The starting design was a helical minibinder of 77 residues, modelled against a bacterial NifU N-terminal domain-containing protein from the NIF system of iron-sulfur cluster assembly.

Target sequence: MSEEQVKTEEQIKQEMIDLLMEKITGGLSEKVIDYGNDPRNYGTLEKPDGYAKIKGPCGDTIEMFLKIRNDKIVDISYTTDGCITSHAAGSAATVMAKGQPVRECIKINQSSILEHLGGMPKDSEHCALLAAKTFHKALRDYAIGKKK

Starting binder: NLFKRIRKAKTREELEKEFRESMEELIDLAVEEYIKKFPFINSERAKRNLRRHAERQADYNFEELFEVFLERLRKAQ

The predicted pose of the binder on its target:
Amino acid sequence: MSEEQVKTEEQIKQEMIDLLMEKITGGLSEKVIDYGNDPRNYGTLEKPDGYAKIKGPCGDTIEMFLKIRNDKIVDISYTTDGCITSHAAGSAATVMAKGQPVRECIKINQSSILEHLGGMPKDSEHCALLAAKTFHKALRDYAIGKKK
Amino acid sequence: NLFKRIRKAKTREELEKEFRESMEELIDLAVEEYIKKFPFINSERAKRNLRRHAERQADYNFEELFEVFLERLRKAQ
Repeated sequence: MSEEQVKTEEQIKQEMIDLLMEKITGGLSEKVIDYGNDPRNYGTLEKPDGYAKIKGPCGDTIEMFLKIRNDKIVDISYTTDGCITSHAAGSAATVMAKGQPVRECIKINQSSILEHLGGMPKDSEHCALLAAKTFHKALRDYAIGKKK
Repeated sequence: NLFKRIRKAKTREELEKEFRESMEELIDLAVEEYIKKFPFINSERAKRNLRRHAERQADYNFEELFEVFLERLRKAQ
């Protein structure tokens, strides 16, 4: 087997690998890919003013950590054990919420998260619902704690 | 290992069979490269879901992947 034939075979193999990597994100919007692969606000916050963790029916879990001052979300983070679409949904919810007055956060729901992300395949839309539910449960946690 | 089997194949049907049998290796390599590039996919659950999704996408796109593979083989001759 010639040295030139070996180089050509390795190039073809690498081209097939590159094509497969491109297909891994097939059917996902550019924004879903961006947020899922480079999520904003990933992580935890110490002593959050509001906290929630929900495991969805799909098995993915999203956590939300809120810091709230003068009824405004001054910091927010999320974690998830999900893949691209759960990261995208969780991250998008945090981007949409950060800096907003609590009263404006009613606008953050499954539909608005999906719209922000340019849509998702139908079988992935539940990730946006999970992110929205987790966010609003964290806000409810804040509201309950504030009444104490 | 793919090209060892490919060199023995004499028909399109034999080439397709060998390419299909090599798909698990190609998927493994693609997933490894993807995770290196985008390291936030870091839980074992997320990695398993990524691999399952990659397998589904490879299956959906198999004919396209195989046709590209054949075209690259032809150009190399």

The binder lay along the target's first helix. Its Phe19, Ala30, Tyr34, Leu65 and Phe69 covered a hydrophobic stripe running from target Ile12 to Ile24, with salt bridges along the edges. The loop after the binder's second helix reached a more polar region around target Asn37, Tyr42 and His87.

All structures here, and every gain, loss or tie in binding, were computed rather than measured. Each variant was built on the best design so far, called the parent sequence, and compared with it.

## Variant 1: F3P/E64N

Think of F3P/E64N as a neutral pair of changes for predicted binding. Proline in the binder's first helix gave up Phe3's packing against target Glu9 and Ile12, and Asn64 dropped the salt bridge to target Lys23. Binder Leu2 picked up target Lys13, perhaps offsetting those losses. The parent sequence stayed.

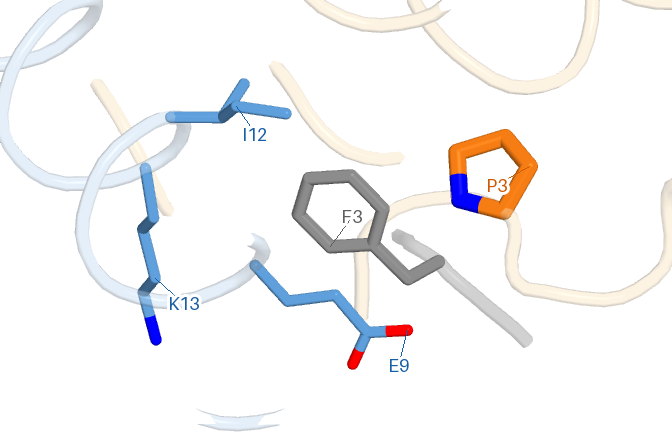
F3P near target Glu9, Ile12 and Lys13, with the old side chain gray, the new one orange and target residues blue. Throughout, dashed lines are the polar contacts of just the one model drawn; the discussion ignores those that don't recur across predictions.

## Variant 2: L50A

L50A, in the binder's third helix, strengthened predicted binding. Leu50 had only grazed target Ile24, and alanine made no lasting contact, but binder Arg45 gained packing against target Asp60 and a salt bridge to Asp81. Removing bulk may have let neighbouring residues settle closer. The change was carried forward.

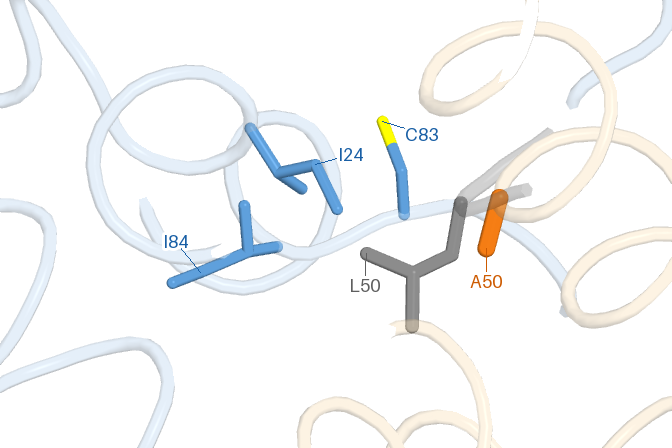
L50A beside target Ile24, Cys83 and Ile84.

## Variant 3: A54R/N61E

Introduced into the parent sequence, A54R/N61E produced a predicted loss in binding. On the third helix, Arg54 still lay against target Ile24, and Glu61 added a salt bridge to target Lys23. However, binder His53 lost its hydrogen bond to the Ile24 backbone, and Arg45 parted from target Asp60. Either change could have been responsible, and neither was kept.

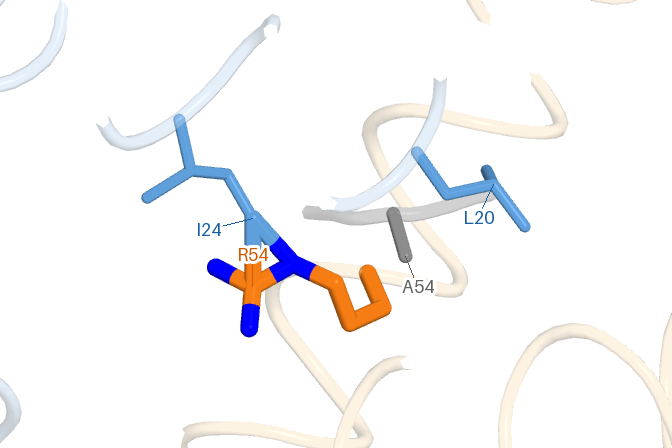
A54R with target Leu20 and Ile24.

## Variant 4: P39H/F40L

Think of P39H/F40L as a draw for modelled binding. In the binder's loop, His39 found no stable partner, while Leu40 traded phenylalanine's contacts with target Pro39, Tyr42 and His87 for packing against Asn37. New hydrogen bonds from binder Tyr34 and Asn49 may have compensated. The parent sequence stood.

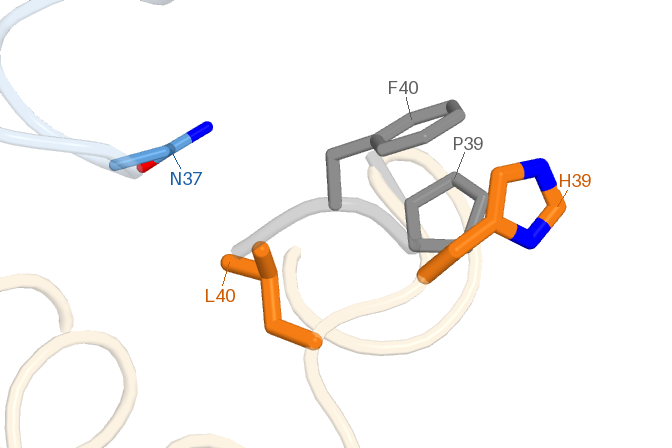
P39H/F40L near target Asn37, with the old binder laid onto the new pose.

## Variant 5: F69L

F69L, late in the binder's third helix, left predicted binding about as it was. Phe69 had spanned target Ile12 and Met16, whereas leucine reached only Met16. A smaller hydrophobic side chain seemed adequate here, but it was not adopted.

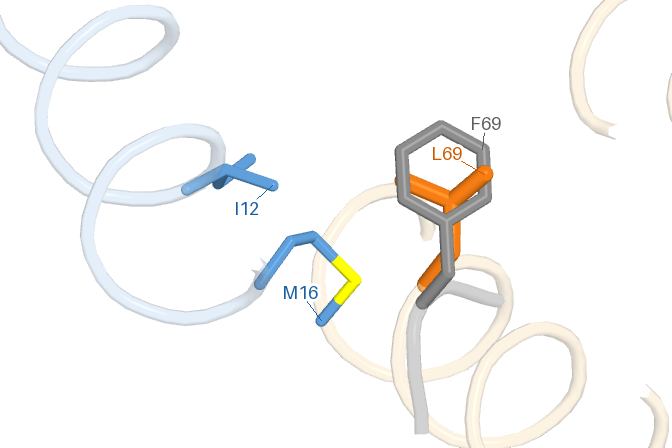
F69L beside target Ile12 and Met16.

## Variant 6: Q57N/A76T

Added to the parent sequence, Q57N/A76T lowered computed binding. The shorter Asn57 still touched target Lys23, and Thr76, near the binder's end, settled against target Thr8. Binder Glu64 lost its salt bridge to Lys23, but that loss had been tolerated in variant 1, so the contacts offered no clear explanation. Both changes were dropped.

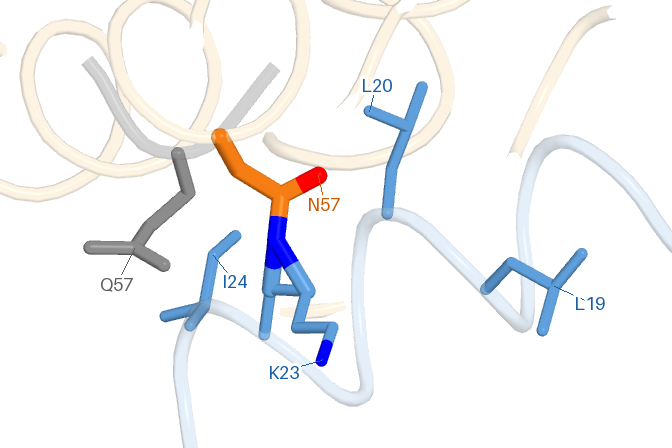
Q57N with target Leu19, Leu20, Lys23 and Ile24.

## Variant 7: F38Y/K75E

Think of F38Y/K75E as an upgrade to predicted binding. In the binder's loop, Phe38 had touched target Ile33, Asn37 and Ile84. Tyrosine kept Ile33 and turned to target Thr25 and Glu30, a polar setting that may suit its hydroxyl. Binder Tyr34 gained a hydrogen bond to target Asn37, and Phe40 left target Pro39, Tyr42 and His87 for Glu30.

Position 75 made no lasting contact either way, although its charge reversal could have contributed. Both changes entered the parent sequence.

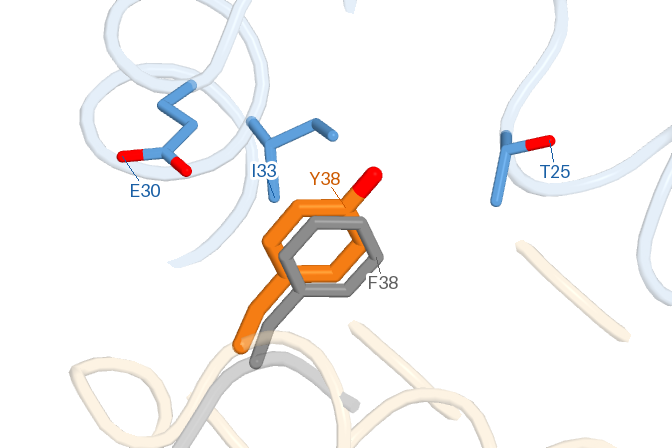
F38Y with target Thr25, Glu30 and Ile33, the old binder overlaid on the new pose.

## Variant 8: Y34F/H53F

Y34F/H53F in the binder weakened predicted binding. Phe34 preserved tyrosine's packing but could not hydrogen-bond to target Asn37. Phe53 lost histidine's bond to the target's Ile24 backbone and leaned toward Gly36, Asn37 and His87. Removing both polar groups may have been costly, though their separate effects were unknown. The pair was discarded.

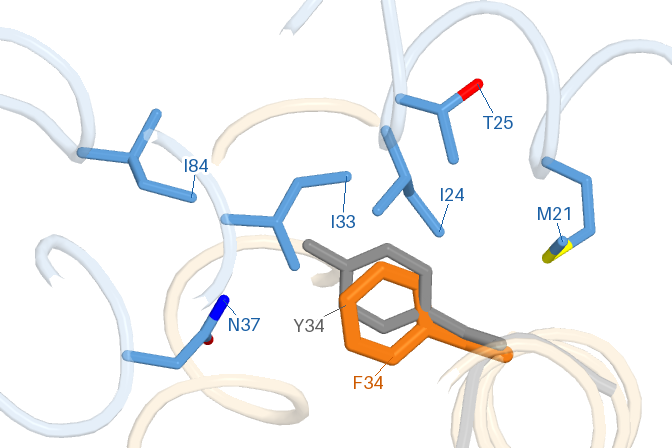
Y34F among target Met21, Ile24, Thr25, Ile33 and Asn37.

## Variant 9: A50L/F69L

Introduced into the parent sequence, A50L/F69L produced a large predicted loss in binding and was rejected. Binder Ala50 had by now formed a backbone hydrogen bond to target Asn37; leucine lost it and met target Cys83. Leu69 only brushed target Ile12 and Met16. Since F69L alone had been neutral on an earlier parent, the restored bulk at position 50 was the likelier cause.

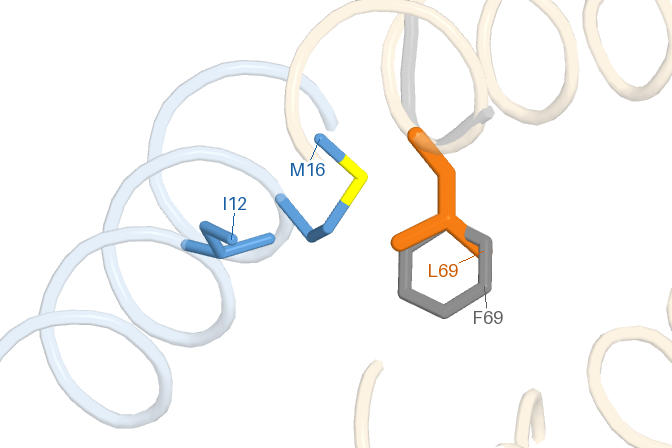
F69L near target Ile12 and Met16, with the old binder laid onto the new pose.

## Variant 10: A30Y/L65I

Think of A30Y/L65I as a steep downgrade to modelled binding. Ala30, in the second helix, had touched just target Leu20, while tyrosine also reached Met21 and Ile24 and hydrogen-bonded to Thr25. Yet binder Tyr34 lost target Ile24, and neither Ile65 nor Phe19 retained target Met16. The added ring may have crowded a snug interface, or isoleucine may have fitted poorly. Neither was kept.

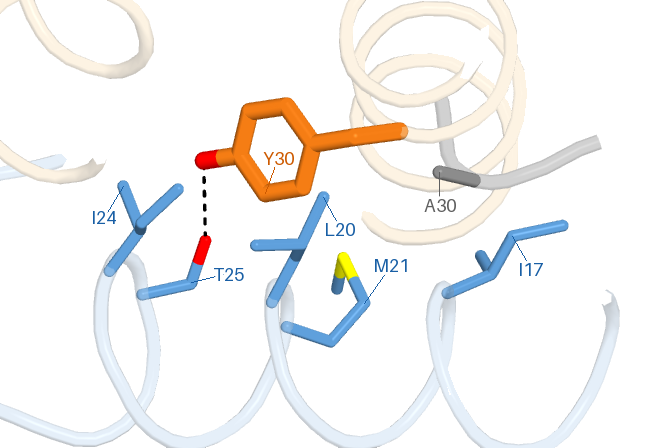
A30Y among target Ile17, Leu20, Met21, Ile24 and Thr25.

## Variant 11: Y34L/H53N

Y34L/H53N in the binder left computed binding roughly level, so the parent sequence remained. Leu34 held on to target Met21 and Ile24 but gave up Thr25, Ile33 and the hydrogen bond to Asn37. Binder Asn53 bonded to Asn37, where histidine had bonded to the Ile24 backbone. Smaller residues apparently sufficed, with one still hydrophobic and the other polar.

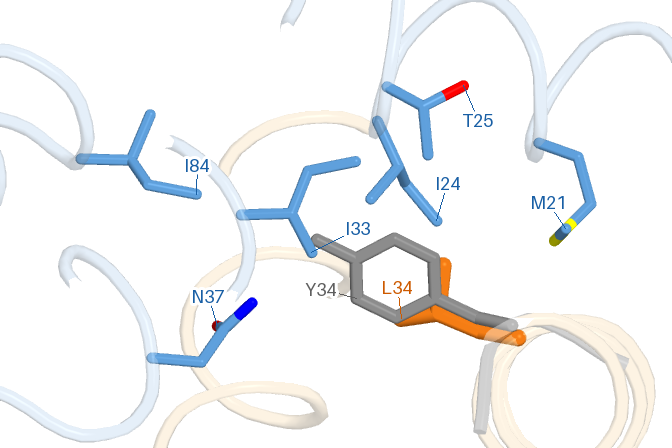
Y34L with target Met21, Ile24, Thr25, Ile33 and Asn37.

## Variant 12: I41S

Placed in the parent sequence, I41S produced a sharp fall in predicted binding. The loop's Ile41 had only skimmed target Ile33 and Asn37, and serine gained a hydrogen bond to target Asp38. However, binder Ala50 lost its backbone bond to Asn37, and Gln57 lost target Ile24. Isoleucine, which may have supported the loop's shape, was retained.

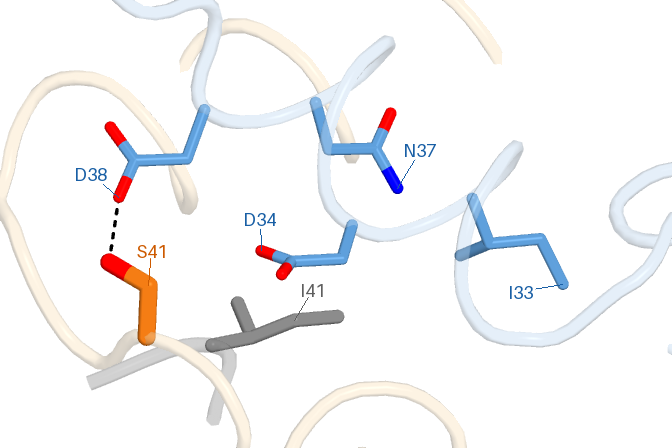
I41S near target Ile33, Asp34, Asn37 and Asp38.

## Variant 13: F40W/N49D

Think of F40W/N49D as a major setback for predicted binding. Binder Phe40 had rested on target Glu30, Ile33 and Asp34, but the larger tryptophan found no settled contact. Binder position 49 left target Asn37 to touch Cys83 and hydrogen-bond to His87. Both the lost packing and an extra negative charge near an acidic surface could have hurt. The pair was dropped.

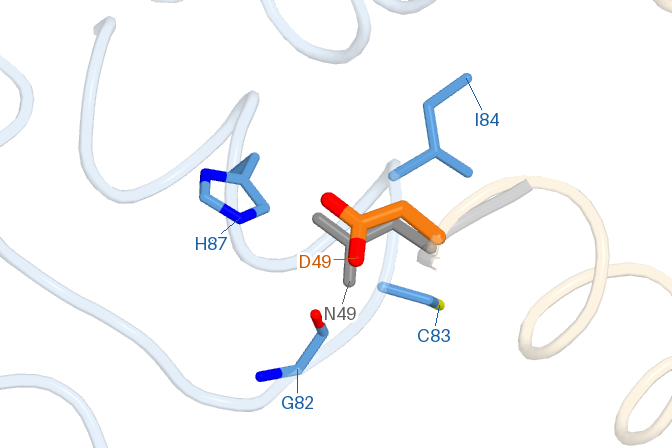
N49D with target Gly82, Cys83, Ile84 and His87, the old binder overlaid on the new pose.

## Variant 14: S43H/R45Y

S43H/R45Y, where the binder's loop met its third helix, greatly weakened modelled binding. His43 had no regular partner. Tyr45 reached target Pro39, Tyr42 and His87, but sacrificed arginine's salt bridge to Asp38 and hydrogen bond to the Pro39 backbone. Binder Tyr38 and Phe40 both came away from target Glu30, suggesting a displaced loop. The parent sequence stayed.

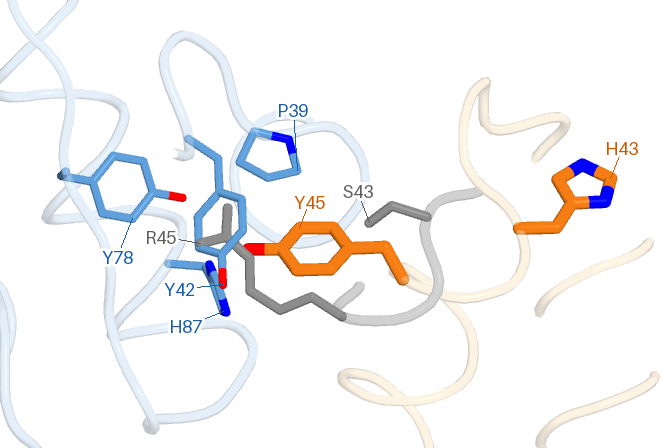
S43H/R45Y near target Pro39, Tyr42, Tyr78 and His87, with the old binder laid onto the new pose.

## Variant 15: L2F/N49F

Introduced into the parent sequence, L2F/N49F produced a predicted gain in binding. Phe49 surrendered asparagine's hydrogen bond to the target's Asn37 backbone but spread across Asn37, Pro39, Tyr42 and His87, a ring-rich patch plausibly suited to an aromatic side chain. Phe2 rested against target Lys13, where leucine had made no lasting contact in the parent. Either could have helped, and both were carried forward.

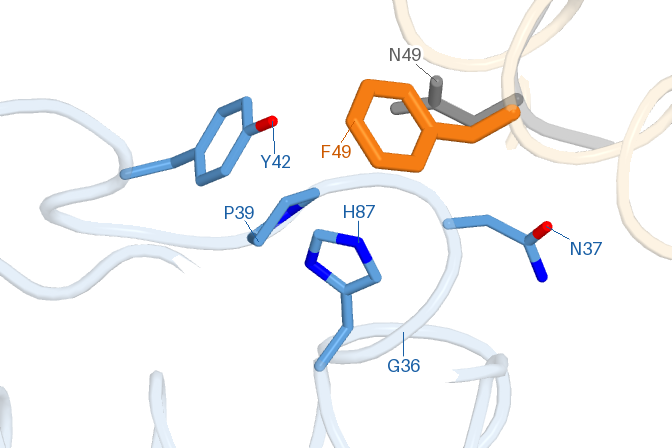
N49F with target Gly36, Asn37, Pro39, Tyr42 and His87.

## Variant 16: Y34L/F69L

Think of Y34L/F69L as neutral for computed binding. Leu34 kept only target Met21, and Leu69 only target Met16, while binder His53 moved from target Ile24 toward Gly36 and His87. Both positions again seemed to tolerate leucine despite its shorter reach. The parent sequence was unchanged.

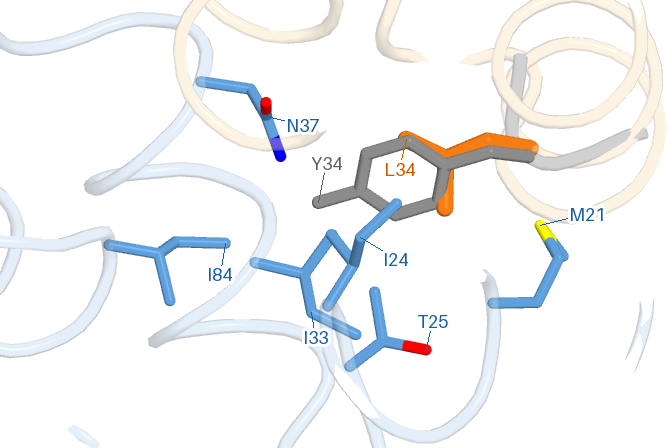
Y34L among target Met21, Ile24, Thr25, Ile33 and Asn37.

## Variant 17: N61E

N61E in the binder sharply weakened predicted binding and was rejected. Glutamate kept asparagine's packing against target Lys23 and added a salt bridge, but the binder shifted: its Leu26 lost target Met16, and Tyr34 lost packing against target Ile33 and Asn37. As in variant 3, the new charge pair may have come at the expense of the wider fit.

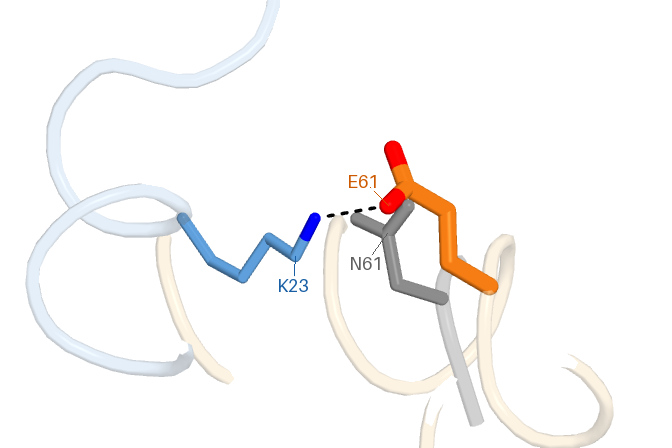
N61E beside target Lys23, the old binder overlaid on the new pose.

## Variant 18: R52M

Added to the parent sequence, R52M produced no net change in predicted binding. Arg52, on the third helix, had no stable target partner, and methionine merely grazed target His87. Binder His53 switched its hydrogen bond from the backbone of target Ile24 to that of Gly36. Position 52 appeared peripheral, and arginine stayed.

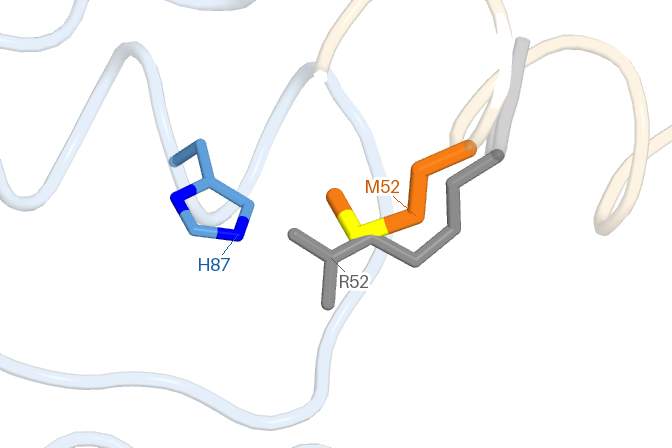
R52M near target His87.

## What the predictions favored

The best design came from variant 15. It carried L2F/F38Y/N49F/L50A/K75E and was predicted to bind far better than the start, with a confidently modelled interface.

Final binder: NFFKRIRKAKTREELEKEFRESMEELIDLAVEEYIKKYPFINSERAKRFARRHAERQADYNFEELFEVFLERLREAQ

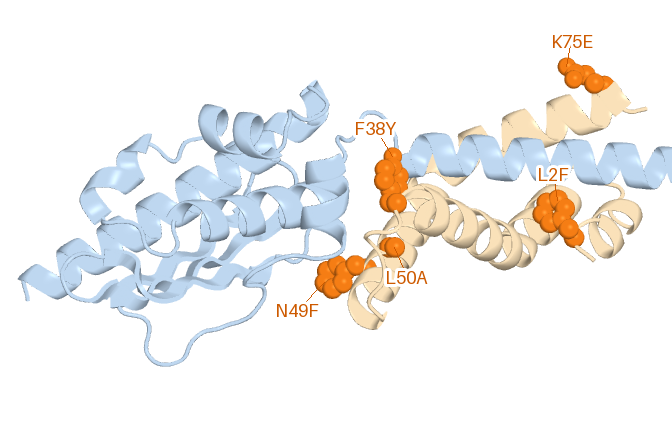
The final complex, with the target pale blue, the binder pale orange and side chains that differ from the start as orange spheres.

The predictions favored hydrophobic cover for the target's stripe from Ile12 to Ile24, supplied by binder Phe19, Leu26, Leu29, Tyr34, Leu65 and Phe69, with small alanines at 30 and 54. Leucine could serve at 34 and 69, while polar histidine or asparagine suited 53.

Around target Ile33 and Asn37, they favored binder Tyr38, Phe40 and Ile41, with a small alanine at 50. Binder Arg45 paired with target Asp38, and aromatic Phe49 covered target Pro39, Tyr42 and His87. Tyr38 and Phe49 each arrived with a second change, so their individual benefit remained an inference.

The clearest things to avoid in these models were leucine at binder position 50, serine at 41 and glutamate at 61. Paired changes also cast doubt on bulk at 30 or 54, tryptophan at 40, aspartate at 49 and replacing Arg45. Above all, the predictions favored preserving the fit across both target regions over adding a single hydrogen bond or salt bridge.